# Recognition of a Bradymonadales phosphatase domain by a helical minibinder

The target is a phosphotyrosine protein phosphatase I domain-containing protein from Bradymonadales.

Target sequence: MSTMTNKSKTRRIVFVCSGNICRSPLAEAMAKPMLEERGIPAVVISAGTLGLQGRSAAANSVTVAGEVGIDLEGHRSQGVSIPLMRMADHIVVMAPRHEAELVGKDRGLTGKIVRLWEYLDEDLDHIPDPVGQDVETFRVMRDRVQEALERWIGKL

Starting binder sequence: MPDEDEIDEEMEEVLEELWDMLENPPSSVEALVEYYERPAKRNGNYEFLFLLKKLFKEILRLKRKKQ

The predicted pose of the binder on its target:
């Protein structure tokens, strides 16, 4: 690591929720164009603490992403892995339970955690999981993720 | 018999090499995909194979932007 000279480096960003089906796939897909627009080179991946592997994004997440020009049809879920988390610069979580599960596996991850809901104007303590709810609930989740990402990425 | 620890260490080495590639992407990323994916596929480490596929997709996306 350079001690005196900053080099432009590709950021390593991992979005984490429980299933990697509703929230973190959308956050991953939304973040990529935002980072590109701001000229921030980044690898952007998402994963889930439940370890679901190979599952498609929720139908309503695909729908609400499509409403804003984002294609989630190709998303396939993956579980978190400690090597991936250790490599990340930012681990962006949707709820305190996600942080607790990751830090419980490796306390060294604490300094990398970004609590996405803290970037909302709303007084929330997590980004609610819309699983099992109607499409309007997914739109609310999408709009929250979009707002929070715009603010977080704007501060990078 | 800590096979899980040995697997994690191998994954970390591969991820570090891919990270170096992100900083200086080669002109032909496609030629390297099989080299990195073959050991994971041969060993049946399909979770790592899925991760590698996502990472190579990201590398290609970023390479396209640098052109």
């Amino acid at each position: 690591m350079s001690t005196m000279t900053n080099k432009s480096k590709t950021r390593r960003i991992v979005f984490v929720c429980s299933g990697n089906i509703c929230r973190s796939p959308l956050a991953e897909a939304m973040a990529k164009p935002m980072l590109e627009e701001r000229g921030i080179p980044a690898v952007v991946i998402s994963a889930g603490t439940l370890g679901l592997q190979g599952r498609s994004a929720a139908a309503n997440s695909v729908t609400v992403a499509g409403e804003v020009g984002i294609d989630l049809e190709g998303h396939r879920s993956q579980g978190v892995s400690i090597p991936l988390m250790r490599m990340a610069d930012h681990i962006v979580v949707m709820a305190p339970r996600h942080e607790a599960e990751l830090v419980g596996k490796d306390r060294g991850l604490t300094g990398k955690i970004v609590r996405l809901w803290e970037y909302l104007d709303e007084d929330l303590d997590h980004i609610p999981d819309p699983v099992g709810q109607d499409v309007e609930t997914f739109r609310v989740m999408r709009d929250r993720v979009q707002e929070a990402l715009e603010r977080w990425i704007g501060k990078l | 018999m800590p096979d899980e620890d040995e697997i994690d260490e191998e994954m970390e080495e591969v991820l570090e090499e891919l990270w170096d590639m992100l900083e200086n992407p080669p002109s032909s990323v496609e030629a390297l995909v099989e080299y990195y994916e073959r050991p994971a596929k041969r060993n049946g480490n399909y979770e790592f194979l899925f991760l590698l596929k996502k990472l190579f997709k990201e590398i290609l996306r970023l390479k396209r932007k640098k052109q």

All structures and binding outcomes here are computed predictions, and none has been checked by experiment.

## Around target I45 and P83

Trial 1 makes the binder change L55Y, which scores far below the starting design. L55, in helix 3, rests against I45 on a target strand, and with tyrosine the complex cannot be placed reliably. The site probably needs a close aliphatic fit that a bulky, hydroxyl-bearing ring cannot supply.

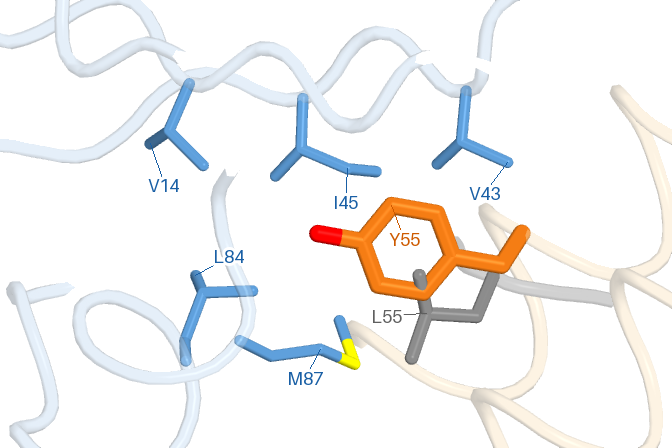
L55Y laid onto the earlier design's pose near target V43, I45 and L84, with the old side chain gray, the new one orange and target residues blue. Throughout, dashed lines are the polar contacts of just the one model drawn; only those that persist from model to model count as bonds in the text.

In trial 2, K54T is predicted to bind worse. The binder's lysine hydrogen-bonds to the backbone of target R76 and lies against target Q78. Threonine touches target I45 instead, which apparently does not make up for the lost reach into that loop.

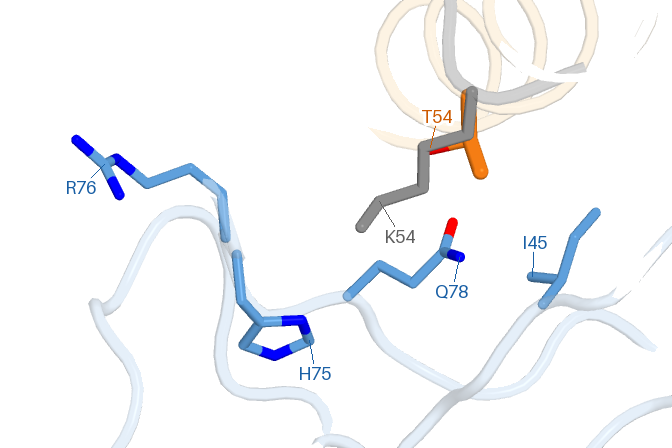
K54T with target I45, R76 and Q78.

E12A, in trial 3, scores about level with the running best, still the starting design. In helix 1, E12 contacts target P83 and forms a salt bridge with target R86, whereas alanine only grazes P83. The salt bridge seems dispensable, and the change is not kept.

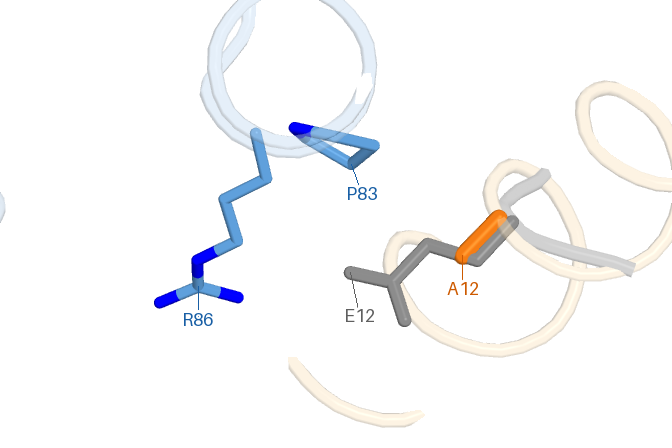
E12A with target P83 and R86.

## Along helix 3

Trial 4 tests R61K, which is predicted to diminish binding sharply. The binder's arginine lies against target K32 despite their like charges, pairs with target E36 and hydrogen-bonds to the backbone of target A42. Lysine keeps the charge but yields no dependable binding pose, suggesting that the broad guanidinium group is needed to reach these partners together.

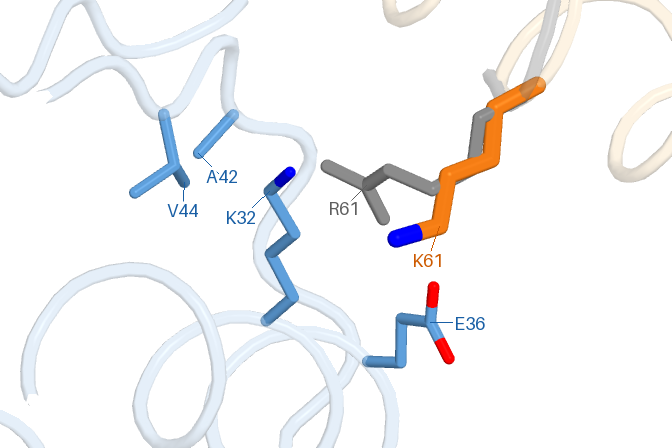
R61K laid onto the earlier design's pose, with target K32, E36 and A42.

With L62A in trial 5, the design scores far below the running best. L62 covers target A42 and V43, and the alanine variant has no well-defined placement. A methyl group probably leaves too much of this nonpolar patch uncovered.

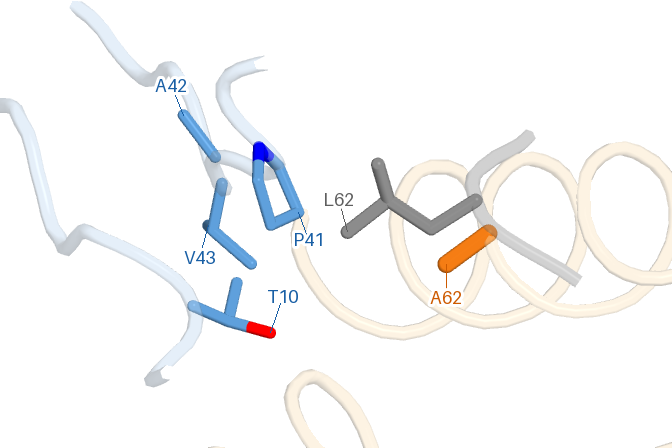
L62A laid onto the earlier design's pose, with target A42 and V43.

K54A is predicted to bind much worse in trial 6. Alanine cannot supply the side-chain hydrogen bond to the backbone of target R76, and the pose becomes uncertain. Both replacements of K54 point to a need for length and a donor at the tip, with threonine's contact to target I45 perhaps softening its loss.

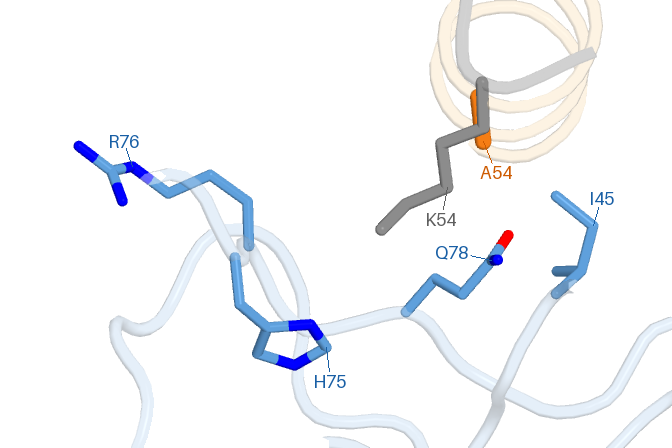
K54A with target I45, R76 and Q78.

Trial 7, R61E, scores below the running best. Glutamate could attract target K32, but it would repel target E36 and cannot donate a hydrogen bond to the A42 backbone. No reliable pose emerges, and the contacts do not explain why reversing the charge costs less than lysine does.

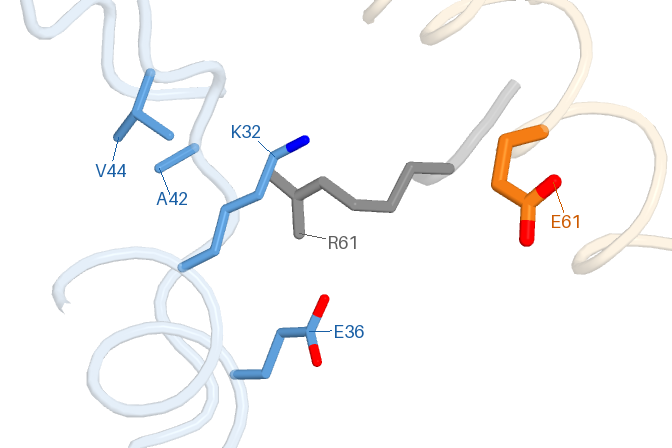
R61E with target K32, E36 and A42.

## The face of helix 1 and its partners on helix 3

In trial 8, W19F+F50H is predicted to boost binding and becomes the running best. The binder's W19 leans on target R12, while F19 keeps that contact and adds target V43, L84 and M87. At binder position 50, phenylalanine skims target Q53 and G54, and histidine skims only Q53. The smaller ring at 19 plausibly seats better among the nonpolar side chains, although neither change is tested alone.

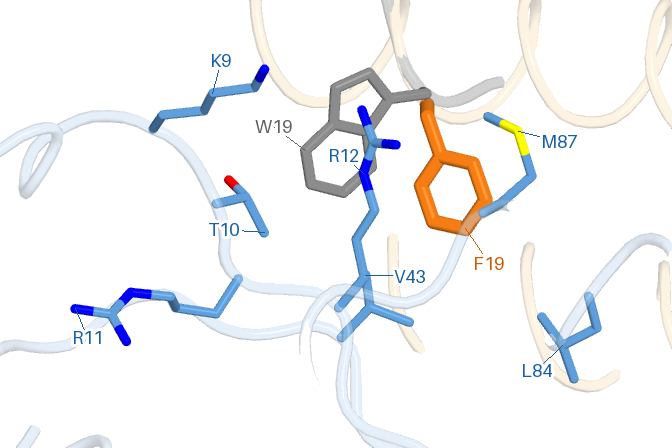
W19F with target R12, V43, L84 and M87.

E47P scores far below the new running best in trial 9. In helix 3, E47 contacts target Q53, which proline scarcely reaches. Binder M11, H50 and L51 gain contacts, but K54 loses its hydrogen bond to target R76, and L22 and E23 lose their packing against target T10 and K9. Such scattered effects suggest that proline's rigid backbone shifts how the binder sits.

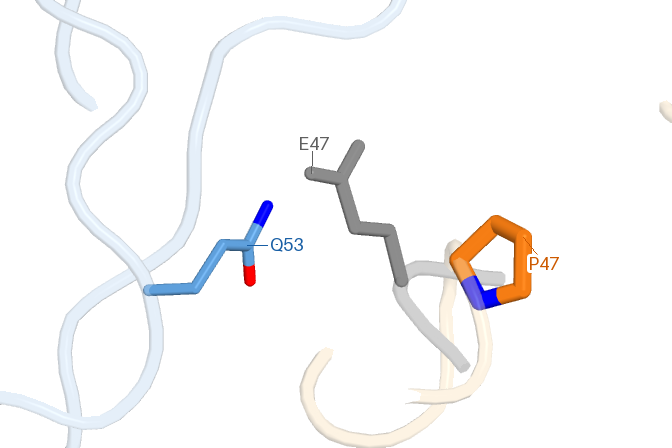
E47P with target Q53.

Trial 10 combines E23Q+E58Q, and the pair is predicted to bind far worse. Binder E23 lies against target K9 and hydrogen-bonds to target T10, including its backbone. Binder E58 forms a salt bridge with target K32, touches V43 and hydrogen-bonds to the V44 backbone. The amides preserve size but remove charge, and the pose is no longer dependable. Either change, or both, could be responsible.

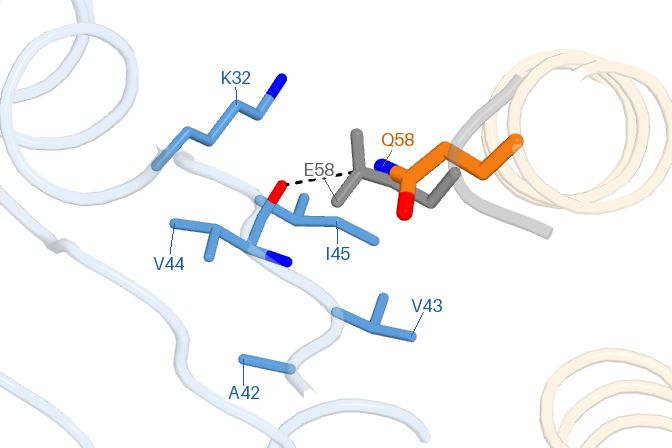
E58Q with target K32, V43 and V44.

For L15F+E23V, trial 11 predicts greatly diminished binding. Binder L15 sits against target P83, L84 and M87, where phenylalanine adds bulk, and valine at 23 removes the carboxylate that engages target T10. The variant has no convincing pose, and this trial alone cannot separate the two effects.

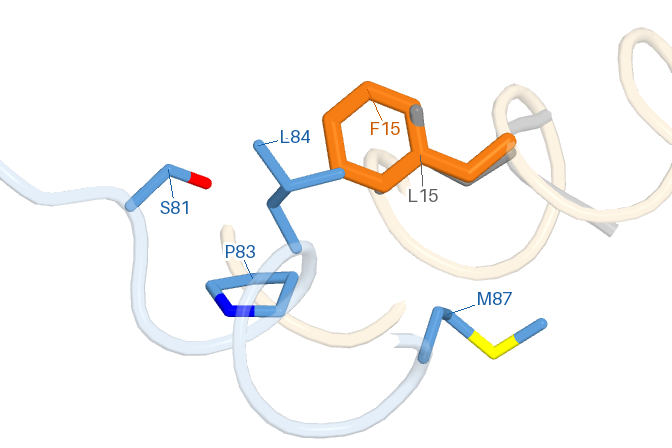
L15F, from the paired change, with target P83, L84 and M87.

L15F alone, in trial 12, scores above the running best and is carried forward. The ring meets the same target residues as leucine, P83, L84 and M87, perhaps covering them more fully, although binder L22 loses touch with target V43. This result implicates E23V, alone or in combination, in the previous loss.

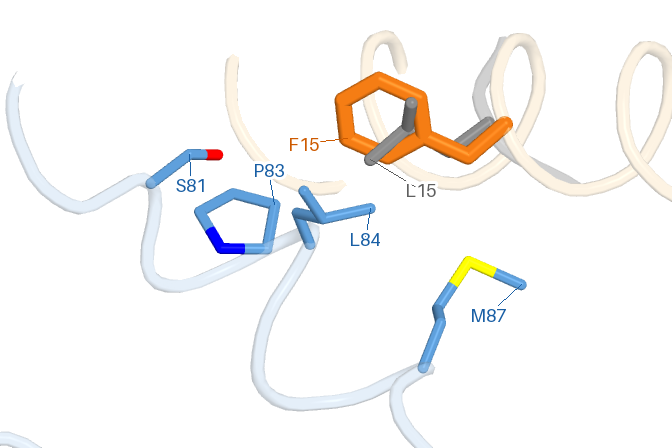
L15F with target P83, L84 and M87.

## Helix 3 and the target's loops and strands

Trial 13 introduces H50A, which is predicted to bind better and becomes the running best. By now the binder's H50 rests on target R76, while alanine only brushes target Q53 and Q78. Binder E47 gains a backbone hydrogen bond to Q78, and L51 also meets Q78, while K54 loses Q78 and F15 loses target M87. Removing the ring may let this end of helix 3 settle against the loop.

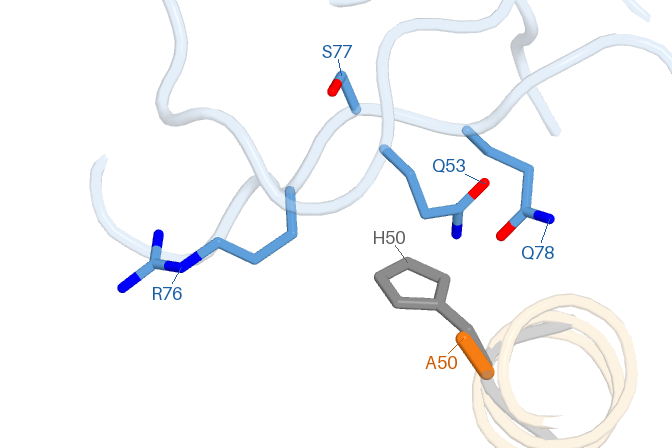
H50A with target Q53, R76 and Q78.

In trial 14, L55V scores far below the running best. The shorter valine hardly reaches target I45, and binder E23 loses a hydrogen bond to target T10. With a larger and a smaller residue both faring badly, leucine's particular size and shape appear to matter.

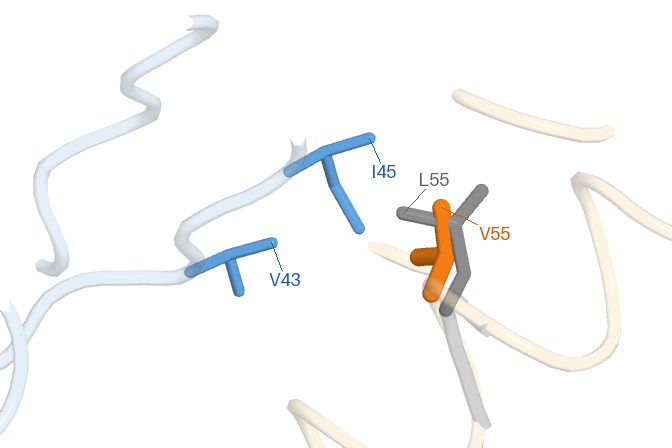
L55V with target V43 and I45.

L62K is predicted to diminish binding severely in trial 15. It puts a charged group where leucine covers target A42 and V43, and no trustworthy pose results. Together with L62A, this suggests that the position needs both bulk and nonpolar character.

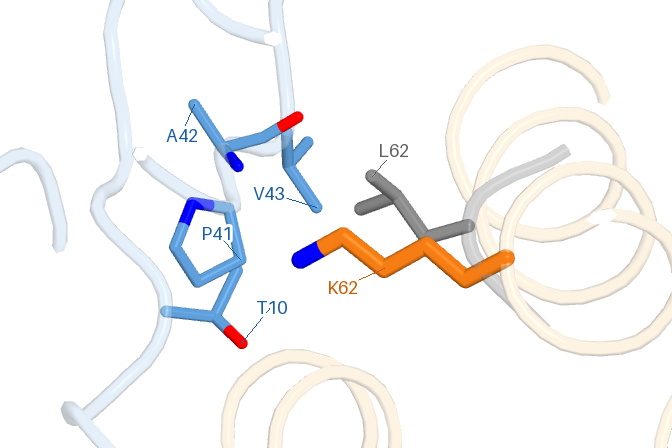
L62K laid onto the earlier design's pose, with target A42 and V43.

Trial 16, E23D+E47P, is predicted to bind much worse. The binder's shorter aspartate still touches target K9 but loses the hydrogen bonds to T10. Proline keeps contact with target Q53 but loses the backbone hydrogen bond to Q78, and binder K54 replaces L51 against Q78. Since E47P is already costly alone, the share due to E23D is unclear.

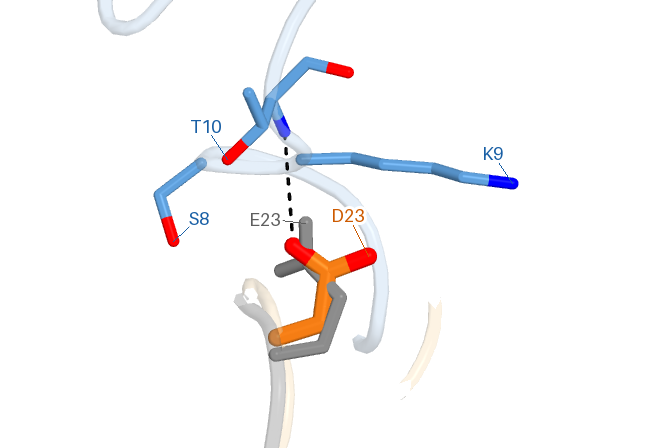
E23D with target K9 and T10.

R61K returns in trial 17 and again scores far below the running best. Arginine still links target K32, E36 and A42, and lysine again leaves the pose unresolved. The gains elsewhere apparently do not relieve the dependence on arginine.

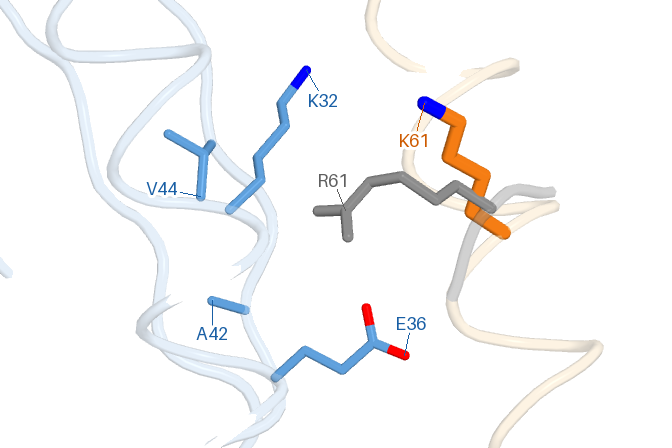
R61K with target K32, E36 and A42.

## Helix 1 near target M87

In trial 18, E16K leaves predicted binding essentially unchanged and is not adopted. Binder E16 has no lasting target contact, while lysine reaches target M87. The added contact, probably at the rim of the interface, brings no evident benefit.

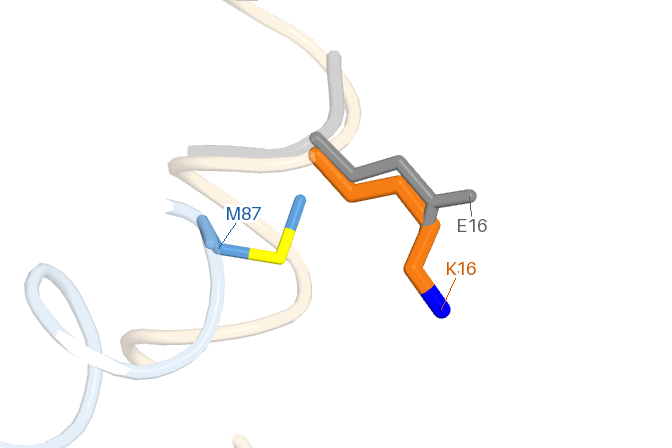
E16K with target M87.

E12Y+E23K, in trial 19, scores far below the running best. The binder's tyrosine trades target P83 and the R86 salt bridge for contact with M87. Lysine at 23 loses its hold on target K9 and T10, possibly repelled by K9. The tolerance of E12A makes E23K the likelier cause, but tyrosine's bulk could also contribute.

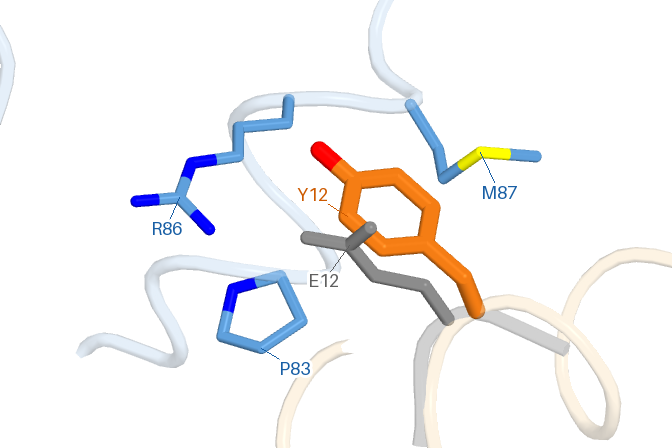
E12Y with target P83, R86 and M87.

## What the target asks of a binder

The best design overall comes from trial 13. It differs from the start by L15F+W19F+F50A, is predicted to bind far better, and has a confidently modelled interface.

Final binder sequence: MPDEDEIDEEMEEVFEELFDMLENPPSSVEALVEYYERPAKRNGNYEFLALLKKLFKEILRLKRKKQ

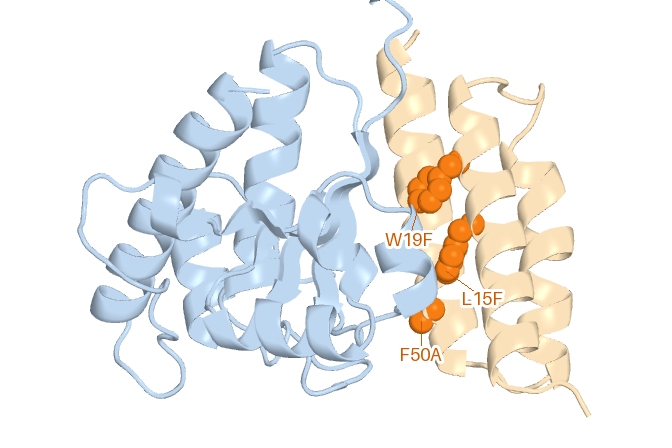
The whole final complex, with the target pale blue, the binder pale orange and the side chains that differ from the start as orange spheres.

The predictions favor nonpolar packing from both helices. On binder helix 1, phenylalanine suits position 15, against target P83 and L84, and appears to suit 19, against target R12, V43, L84 and M87. On helix 3, leucine is preferred at 55 for target I45 and at 62 for target A42 and V43. Alanine outperforms histidine at 50.

They also favor long polar side chains that reach the target's backbone: binder R61 to target A42, with a salt bridge to E36, and binder K54 to target R76. Binder E23 at target T10 and E58 at target K32 and V44 look worth keeping, though they are altered only in paired changes.

The predictions argue against proline at binder position 47, resizing L55, shrinking or charging L62, shortening K54, and replacing R61 even with lysine. Binder positions 12 and 16 accept alanine and lysine, respectively, without a predicted gain.